Researcher: The target is a type II toxin-antitoxin system RelE/ParE family toxin.

Target sequence: MIEIYFSQKAARQIKKLNKEAQKQIKKWKEEMQSLESPNQKGKALKGNLKGLWRYRINDYRLICLNDDKKLTILCLEVGHRKEIYKP

Starting binder: MLAELRALFRELEPIVARAGLTRAREMILDALIDTVAAAGDSPEQRRVVEMARRLRRRYGGRDVPFTPAERRRADRIQRRLKELGIDLGRQQ

The two are predicted to dock like this:
Amino acid sequence: MIEIYFSQKAARQIKKLNKEAQKQIKKWKEEMQSLESPNQKGKALKGNLKGLWRYRINDYRLICLNDDKKLTILCLEVGHRKEIYKP
Amino acid sequence: MLAELRALFRELEPIVARAGLTRAREMILDALIDTVAAAGDSPEQRRVVEMARRLRRRYGGRDVPFTPAERRRADRIQRRLKELGIDLGRQQ
């Protein structure tokens, strides 16, 4: 089962979101925990974010550090799509 | 565990002194700093946090590609840093 963690920053970012967005992130977490690999969903990032993985939840994005051998996801940042890709 | 974090940061410094920190590595380092600071405020924890913040201040904002050797070492270091950060978070 995939273990999912949120950094202190990601947790603070989620707390600032409205209730519906928080529900959607919780649902995403539950769905991901049943997968065989964290990389079955989302997309590998490129450029200056290379090495990280992105998940899309409606207008929100989760930027994560994945380990598909240990089956862990560490979510580093959560935000609106227009804000989270800032260099 | 904290002694291992210090050793990993010493190993990382020459790599990032040449190439800088990508945005991805800045985000990972920031998450680790927050995790260590949240776990406690011992002198050893403060030293680890200061080492990480120093790397962040000195070498952030540059993005020179790693050589293949540097990438292999940095990837190993990053994986180990992630593991230690998760373990520290659980101890809270």

Modeller: All structures and effects here are computed predictions, with no experimental confirmation.

Researcher: With the starting binder as the template, the first mutant combines D34L and D63E. Binder Asp34, in helix 2, forms a salt bridge with target Arg12, while loop residue Asp63 grazes target Asn48. What happens?

Modeller: Computed binding goes down sharply, and no reliable binding pose emerges. Leucine cannot form that salt bridge, a plausible cause, though the mutations are not separated.

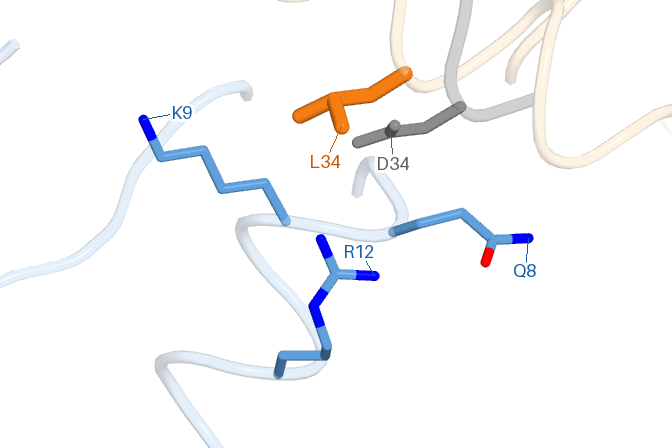
D34L near target Gln8, Lys9 and Arg12, with the old side chain gray, the new one orange and target residues blue. Throughout, dashed lines are the polar contacts of just the one model drawn; a bond that most other predictions lack is treated as absent in the text.

Researcher: What about I28V with K82E? Binder Ile28, in helix 2, rests against target Leu65. Binder Lys82, in helix 4, touches target Leu65 and Leu74 and hydrogen bonds to Thr72 and the Leu65 backbone.

Modeller: Predicted affinity is about the same, so the template stays. Valine still reaches Leu65, while glutamate loses lysine's contacts and sits near the target's similarly charged Asp67. The contacts don't explain why that is tolerated.

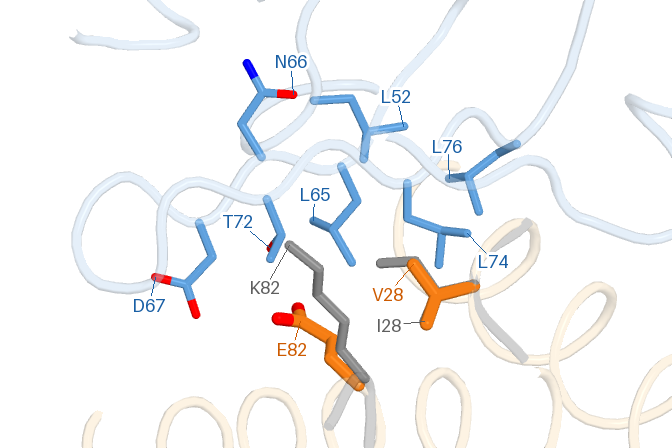
K82E and I28V with target Leu65, Asp67, Thr72 and Leu74.

Researcher: And A24Q? Binder Ala24, in helix 2, nestles against target Leu49 and Leu52 and shares a backbone hydrogen bond with Asn48.

Modeller: The predicted effect is strongly negative, with no dependable pose. Glutamine is probably too long for this snug, hydrophobic spot.

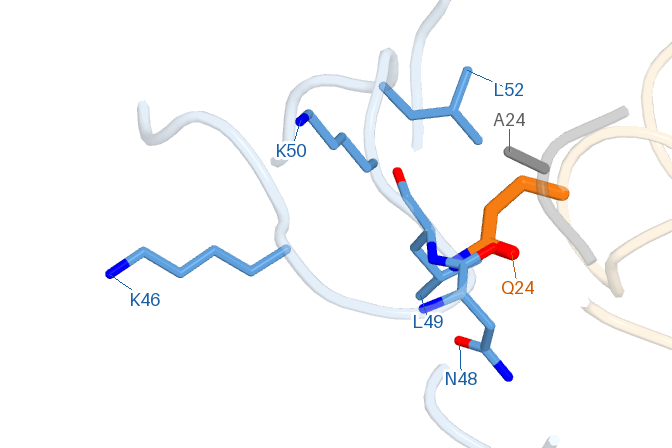
A24Q laid onto the template's pose, near target Asn48, Leu49 and Leu52.

Researcher: Next is R23I with D34E. Binder Arg23, in helix 2, lies against target Asn48 and Leu49, bonds backbone to backbone with Asn48, and forms a salt bridge with Glu77, close to positive Lys9. Binder Asp34 pairs with target Arg12.

Modeller: Predicted affinity falls steeply, and the binder cannot be placed with confidence. Since D34E keeps its charge, suspicion leans toward isoleucine, whose branching near the backbone may fit poorly beside Asn48.

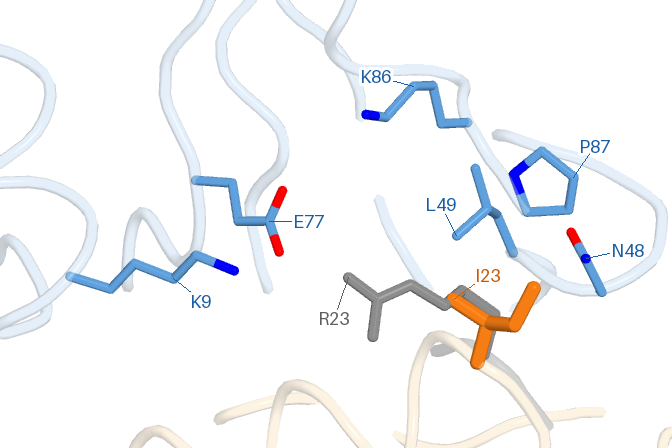
R23I laid onto the template's pose, near target Lys9, Asn48, Leu49 and Glu77.

Researcher: How does A24M fare, replacing the alanine beside target Leu49 and Leu52?

Modeller: Computed binding goes far down, again without a trustworthy pose. Methionine is hydrophobic yet fails like glutamine, which suggests that size is the problem.

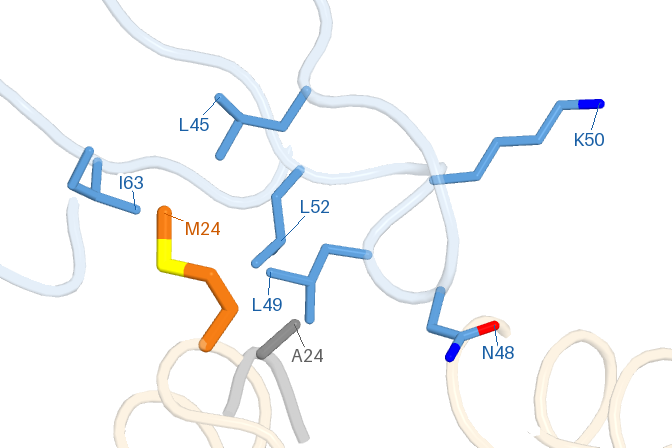
A24M among target Asn48, Leu49, Leu52 and Ile63.

Researcher: What does R23K do, changing the arginine that pairs with target Glu77?

Modeller: The predicted effect is neutral, and the template keeps arginine. Lysine preserves the backbone bond and the packing against target Asn48 and Leu49, but neither pairs with Glu77 nor approaches Lys9. The salt bridge seems dispensable, perhaps because some repulsion leaves with it.

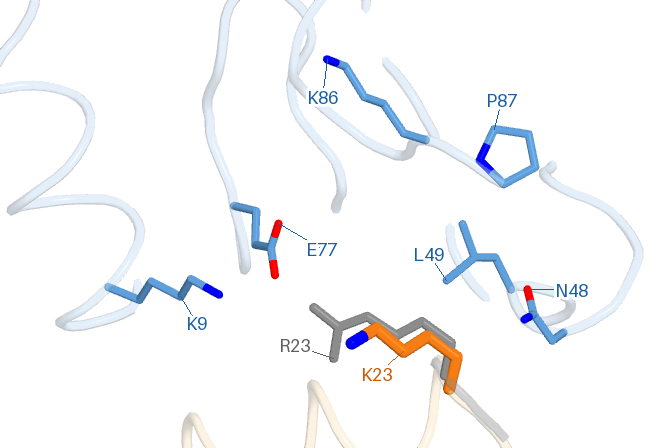
R23K with target Lys9, Asn48, Leu49 and Glu77.

Researcher: And R79S? Binder Arg79, in helix 4, only brushes target Asp67.

Modeller: Computed binding holds level, and the mutation is not kept. Serine makes no lasting target contact, so this position probably contributes little.

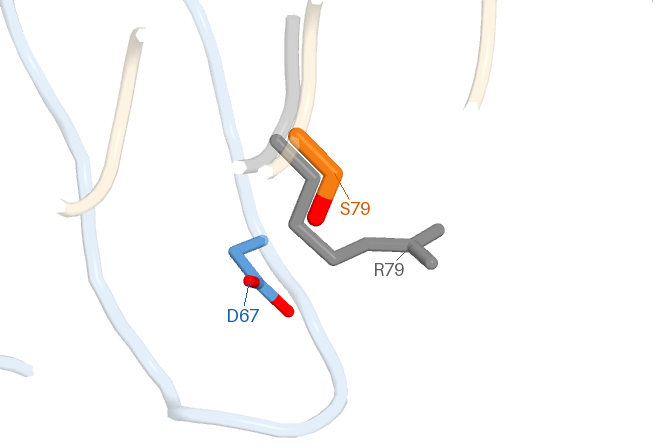
R79S beside target Asp67.

Researcher: Consider M27F with A38L, both in helix 2. Binder Met27 lies against target Leu52, Ile63, Leu76 and Glu77, and binder Ala38 just reaches target Gln8.

Modeller: Predicted affinity falls, and the pose is uncertain. A rigid ring may not fit where flexible methionine does, although A38L could share the blame.

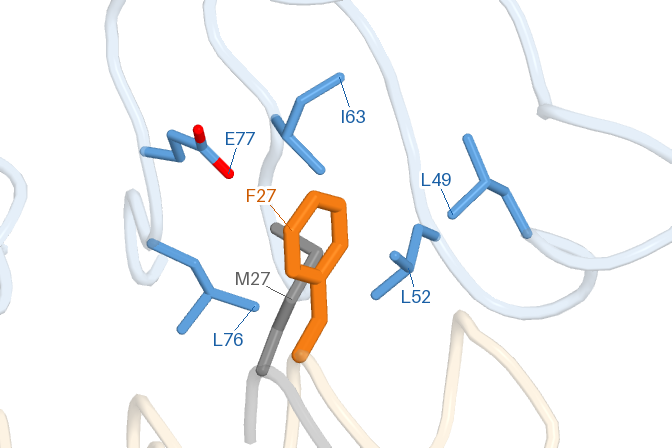
M27F among target Leu52, Ile63, Leu76 and Glu77.

Researcher: What about D34E with D87E? Binder Asp34 has its salt bridge to target Arg12, while binder Asp87, in helix 4, has no stable partner on the target.

Modeller: Computed binding goes up greatly, and this becomes the template. Binder Glu34 keeps the bridge, touches target Gln8 and hydrogen bonds to the Gln8 and Lys9 backbones, while binder Glu87 stays unengaged. Elsewhere, binder Thr22 meets target Asn48, and binder Asp75 and Gln78 engage target Lys50 through its charge and backbone, respectively. Binder Lys82, Glu83 and Ile86 lose their respective interactions with target Leu74, Lys70 and Tyr5. Glutamate's extra reach may help the binder settle differently, but neither mutation can take sole credit.

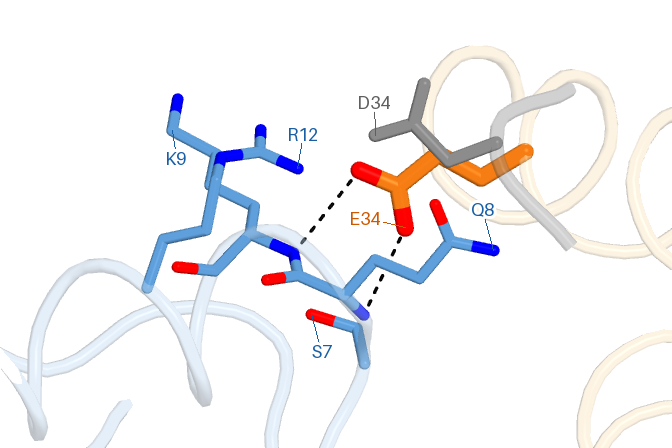
D34E with target Ser7, Gln8, Lys9 and Arg12.

Researcher: Next come R23M and A24G. Both old residues bond to the backbone of target Asn48; the arginine also pairs with Glu77, and the alanine touches Leu49 and Leu52.

Modeller: The predicted effect is heavily negative. Methionine touches target Leu49 and Tyr85 but loses Asn48 and Glu77. Glycine keeps its backbone bond but leaves both leucines, though binder Ile28 now reaches target Leu52. Lost packing, lost polar contacts and glycine's flexibility could all contribute.

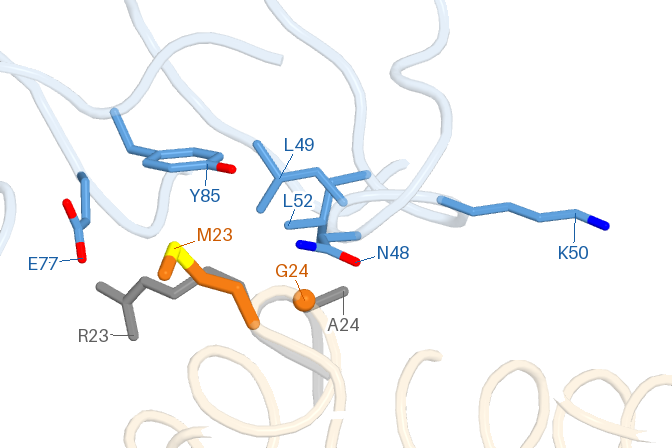
R23M and A24G with target Asn48, Leu49, Leu52, Glu77 and Tyr85.

Researcher: And E34F with R90L? Binder Glu34 engages target Gln8, Lys9 and Arg12. Binder Arg90, in helix 4, forms a salt bridge with target Glu3 and leans on Tyr5 and Thr72.

Modeller: Predicted affinity falls a long way, leaving no credible pose. Each mutation removes a charge that complements the target, so either or both may be responsible.

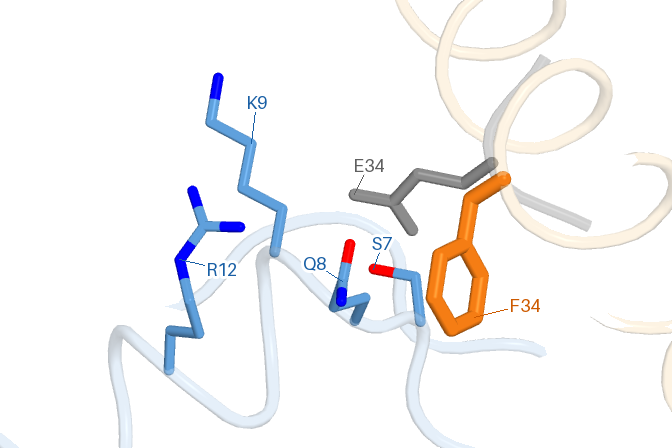
E34F near target Gln8, Lys9 and Arg12.

Researcher: How about K82R with I86L, in helix 4? Binder Lys82 now touches target Leu65 and bonds to the Asn66 backbone. Binder Ile86 sits against target Leu65, Asp67, Thr72 and Leu74.

Modeller: Computed binding goes down. Arginine gains a salt bridge to target Asp67 and hydrogen bonds to Leu65 and Thr72, while leucine touches Tyr5 and Leu74. Binder Glu83 pairs with target Lys70 again, but the bonds to target Lys50 and the Gln8 backbone disappear. The local gains seem to cost more valuable contacts elsewhere.

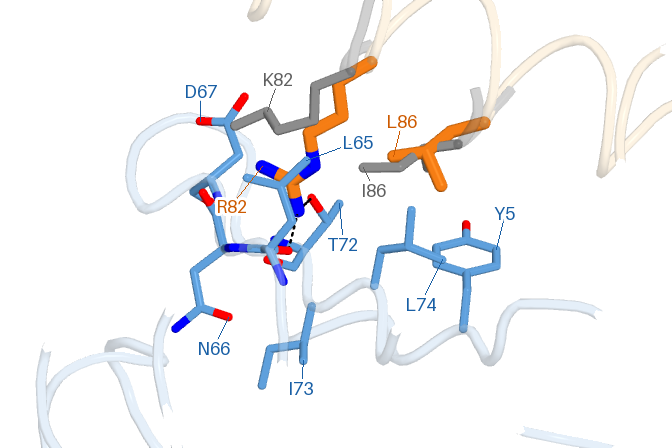
K82R and I86L, with the old binder laid onto the new pose, near target Tyr5, Leu65, Asp67 and Thr72.

Researcher: What of A31S with R71A? Binder Ala31, in helix 2, grazes target Leu76, and binder Arg71, in helix 4, has no persistent target contact.

Modeller: Predicted affinity rises, and both mutations enter the template. Serine only skims target Leu74 and Leu76, and the new alanine has no steady partner, so the contacts don't explain the gain.

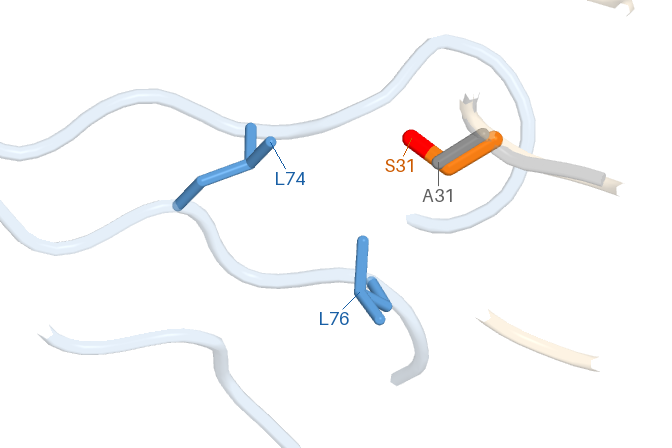
A31S beside target Leu74 and Leu76.

Researcher: And R23K with A37G? Binder Arg23 still engages target Asn48, Leu49 and Glu77, while binder Ala37, in helix 2, makes no regular contact.

Modeller: Computed binding is essentially unchanged, and neither is kept. Lysine loses the Glu77 bridge but retains the Asn48 bonds and the packing, which again appear to matter more.

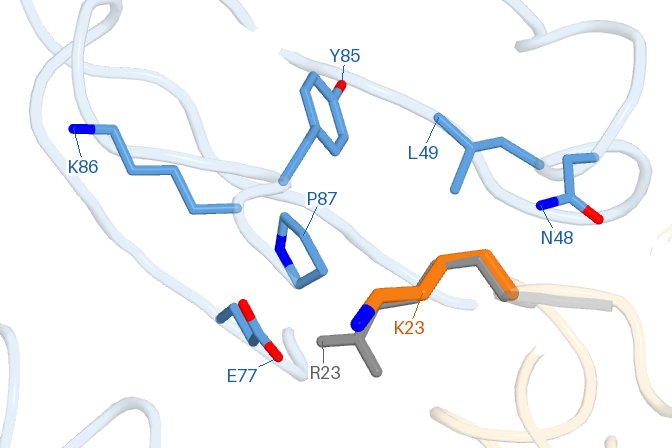
R23K with target Asn48, Leu49 and Glu77.

Researcher: What does A24L do, at the alanine facing target Leu49 and Leu52?

Modeller: It has a large negative predicted effect, with no reliable pose. As with glutamine and methionine, there is probably too little room.

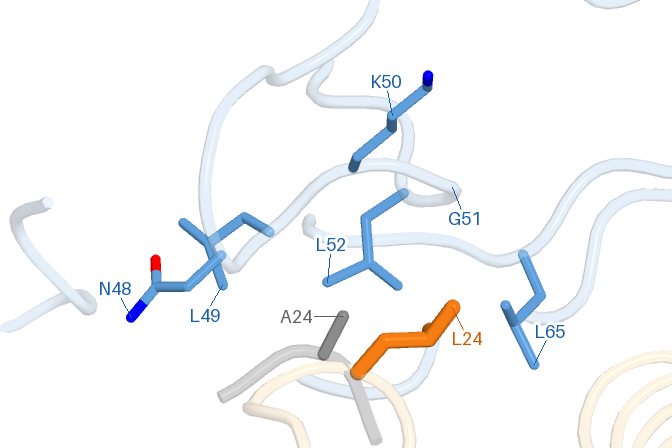
A24L among target Asn48, Leu49, Leu52 and Leu65.

Researcher: Next is E34D with E83L. Binder Glu34 contacts target Gln8, Lys9 and Arg12, and binder Glu83, in helix 4, currently has no steady partner.

Modeller: Predicted affinity stays about level, so the template stands. Aspartate keeps packing and a hydrogen bond with target Gln8 but loses Lys9 and Arg12, while leucine meets target Asp67. Either leucine compensates, or glutamate's length matters less than its contacts suggest.

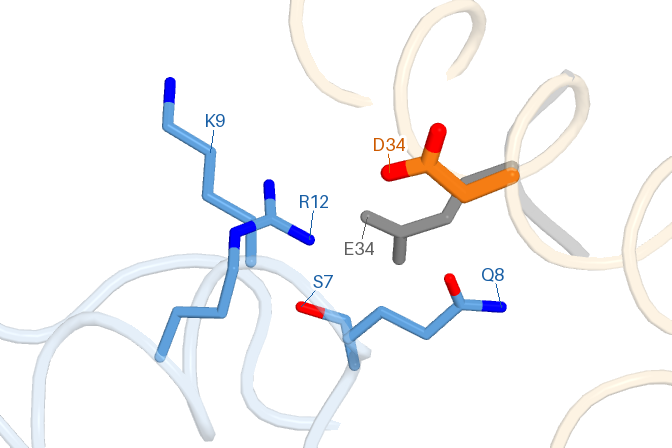
E34D near target Gln8, Lys9 and Arg12.

Researcher: And K82Y with E87Q? Binder Lys82 contacts target Leu65 and the Asn66 backbone, and in this template binder Glu87 forms a salt bridge with target Lys70.

Modeller: Computed binding goes down steeply. Tyrosine lies against target Leu65, Thr72 and Leu74 and hydrogen bonds to Thr72. Glutamine lets go of Lys70, which pairs with binder Glu83 instead. Farther away, the bridge to target Lys50 and some Asn48 contacts vanish. A bulkier residue 82 may shift the binder, though the lost charge at 87 could also matter.

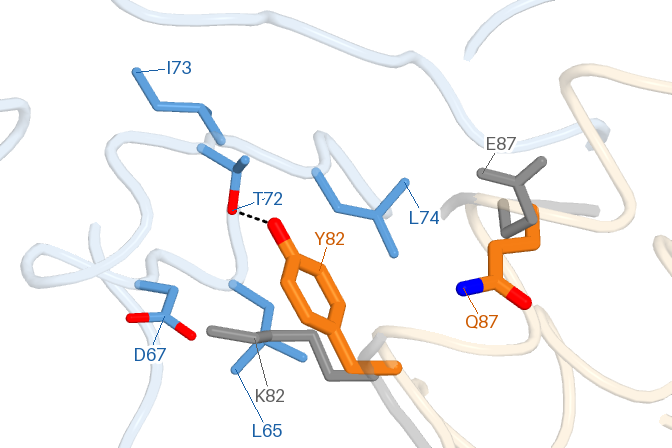
K82Y and E87Q, with the old binder laid onto the new pose, near target Leu65, Thr72 and Leu74.

Researcher: What about F66Y? Binder Phe66 sits in a loop without stable target contact.

Modeller: The predicted effect is neutral, and phenylalanine stays. Tyrosine finds no partner either, so its hydroxyl presumably adds nothing to the interface.

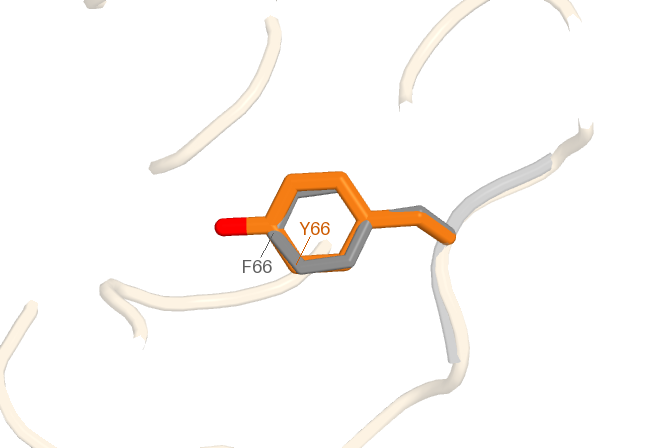
F66Y, with no target residue close enough to draw.

Researcher: And G89V? Binder Gly89, in helix 4, scarcely reaches target Tyr5.

Modeller: Predicted affinity rises, and valine joins the template. It fits against target Tyr5 and Leu74, probably covering hydrophobic surface that glycine leaves open.

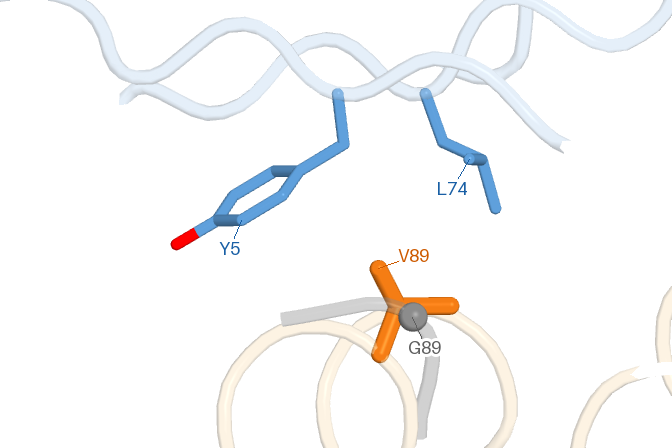
G89V beside target Tyr5 and Leu74.

Researcher: Which design comes out best overall?

Modeller: The one carrying A31S, D34E, R71A, D87E and G89V. Its computed binding is far above the starting binder's, and its interface is predicted with confidence.

Final binder: MLAELRALFRELEPIVARAGLTRAREMILDSLIETVAAAGDSPEQRRVVEMARRLRRRYGGRDVPFTPAEARRADRIQRRLKELGIELVRQQ

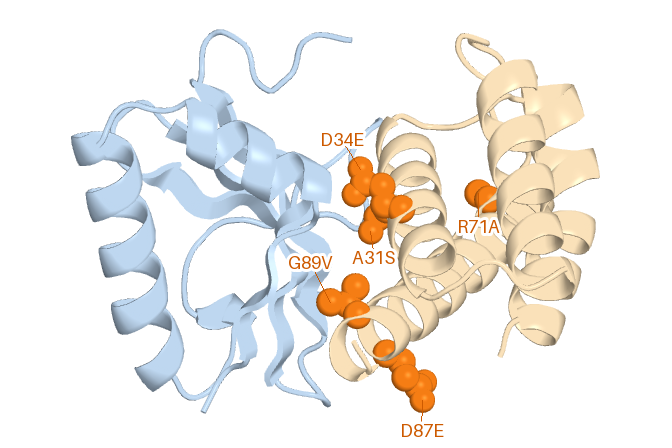
The final complex, with the target pale blue, the binder pale orange and side chains that differ from the start as orange spheres.

Researcher: So what does this target want from a binder?

Modeller: On binder helix 2, the predictions favor arginine or lysine at 23 and alanine at 24, both bonded to the backbone of target Asn48. They also favor flexible methionine at 27, against target Leu52, Ile63 and Leu76, and an acidic residue at 34 beside target Gln8, although its Arg12 bridge is absent from the final model.

On helix 4, the favored arrangement has binder Asp75 and Gln78 holding target Lys50, and binder Glu87 and Arg90 pairing with target Lys70 and Glu3, respectively. Binder Lys82, Ile86 and Val89 cover the target patch around Leu65, Leu74 and Tyr5, where a small hydrophobic side chain at 89 helps on its own.

The clearest thing to avoid is a large residue at 24. Paired mutations also argue, less directly, against glycine there, hydrophobic replacements at 23, 34 or 90, a ring at 27 and extra bulk at 82. New local contacts appear not to pay when they loosen the modelled hold on the target loop from Asn48 to Lys50.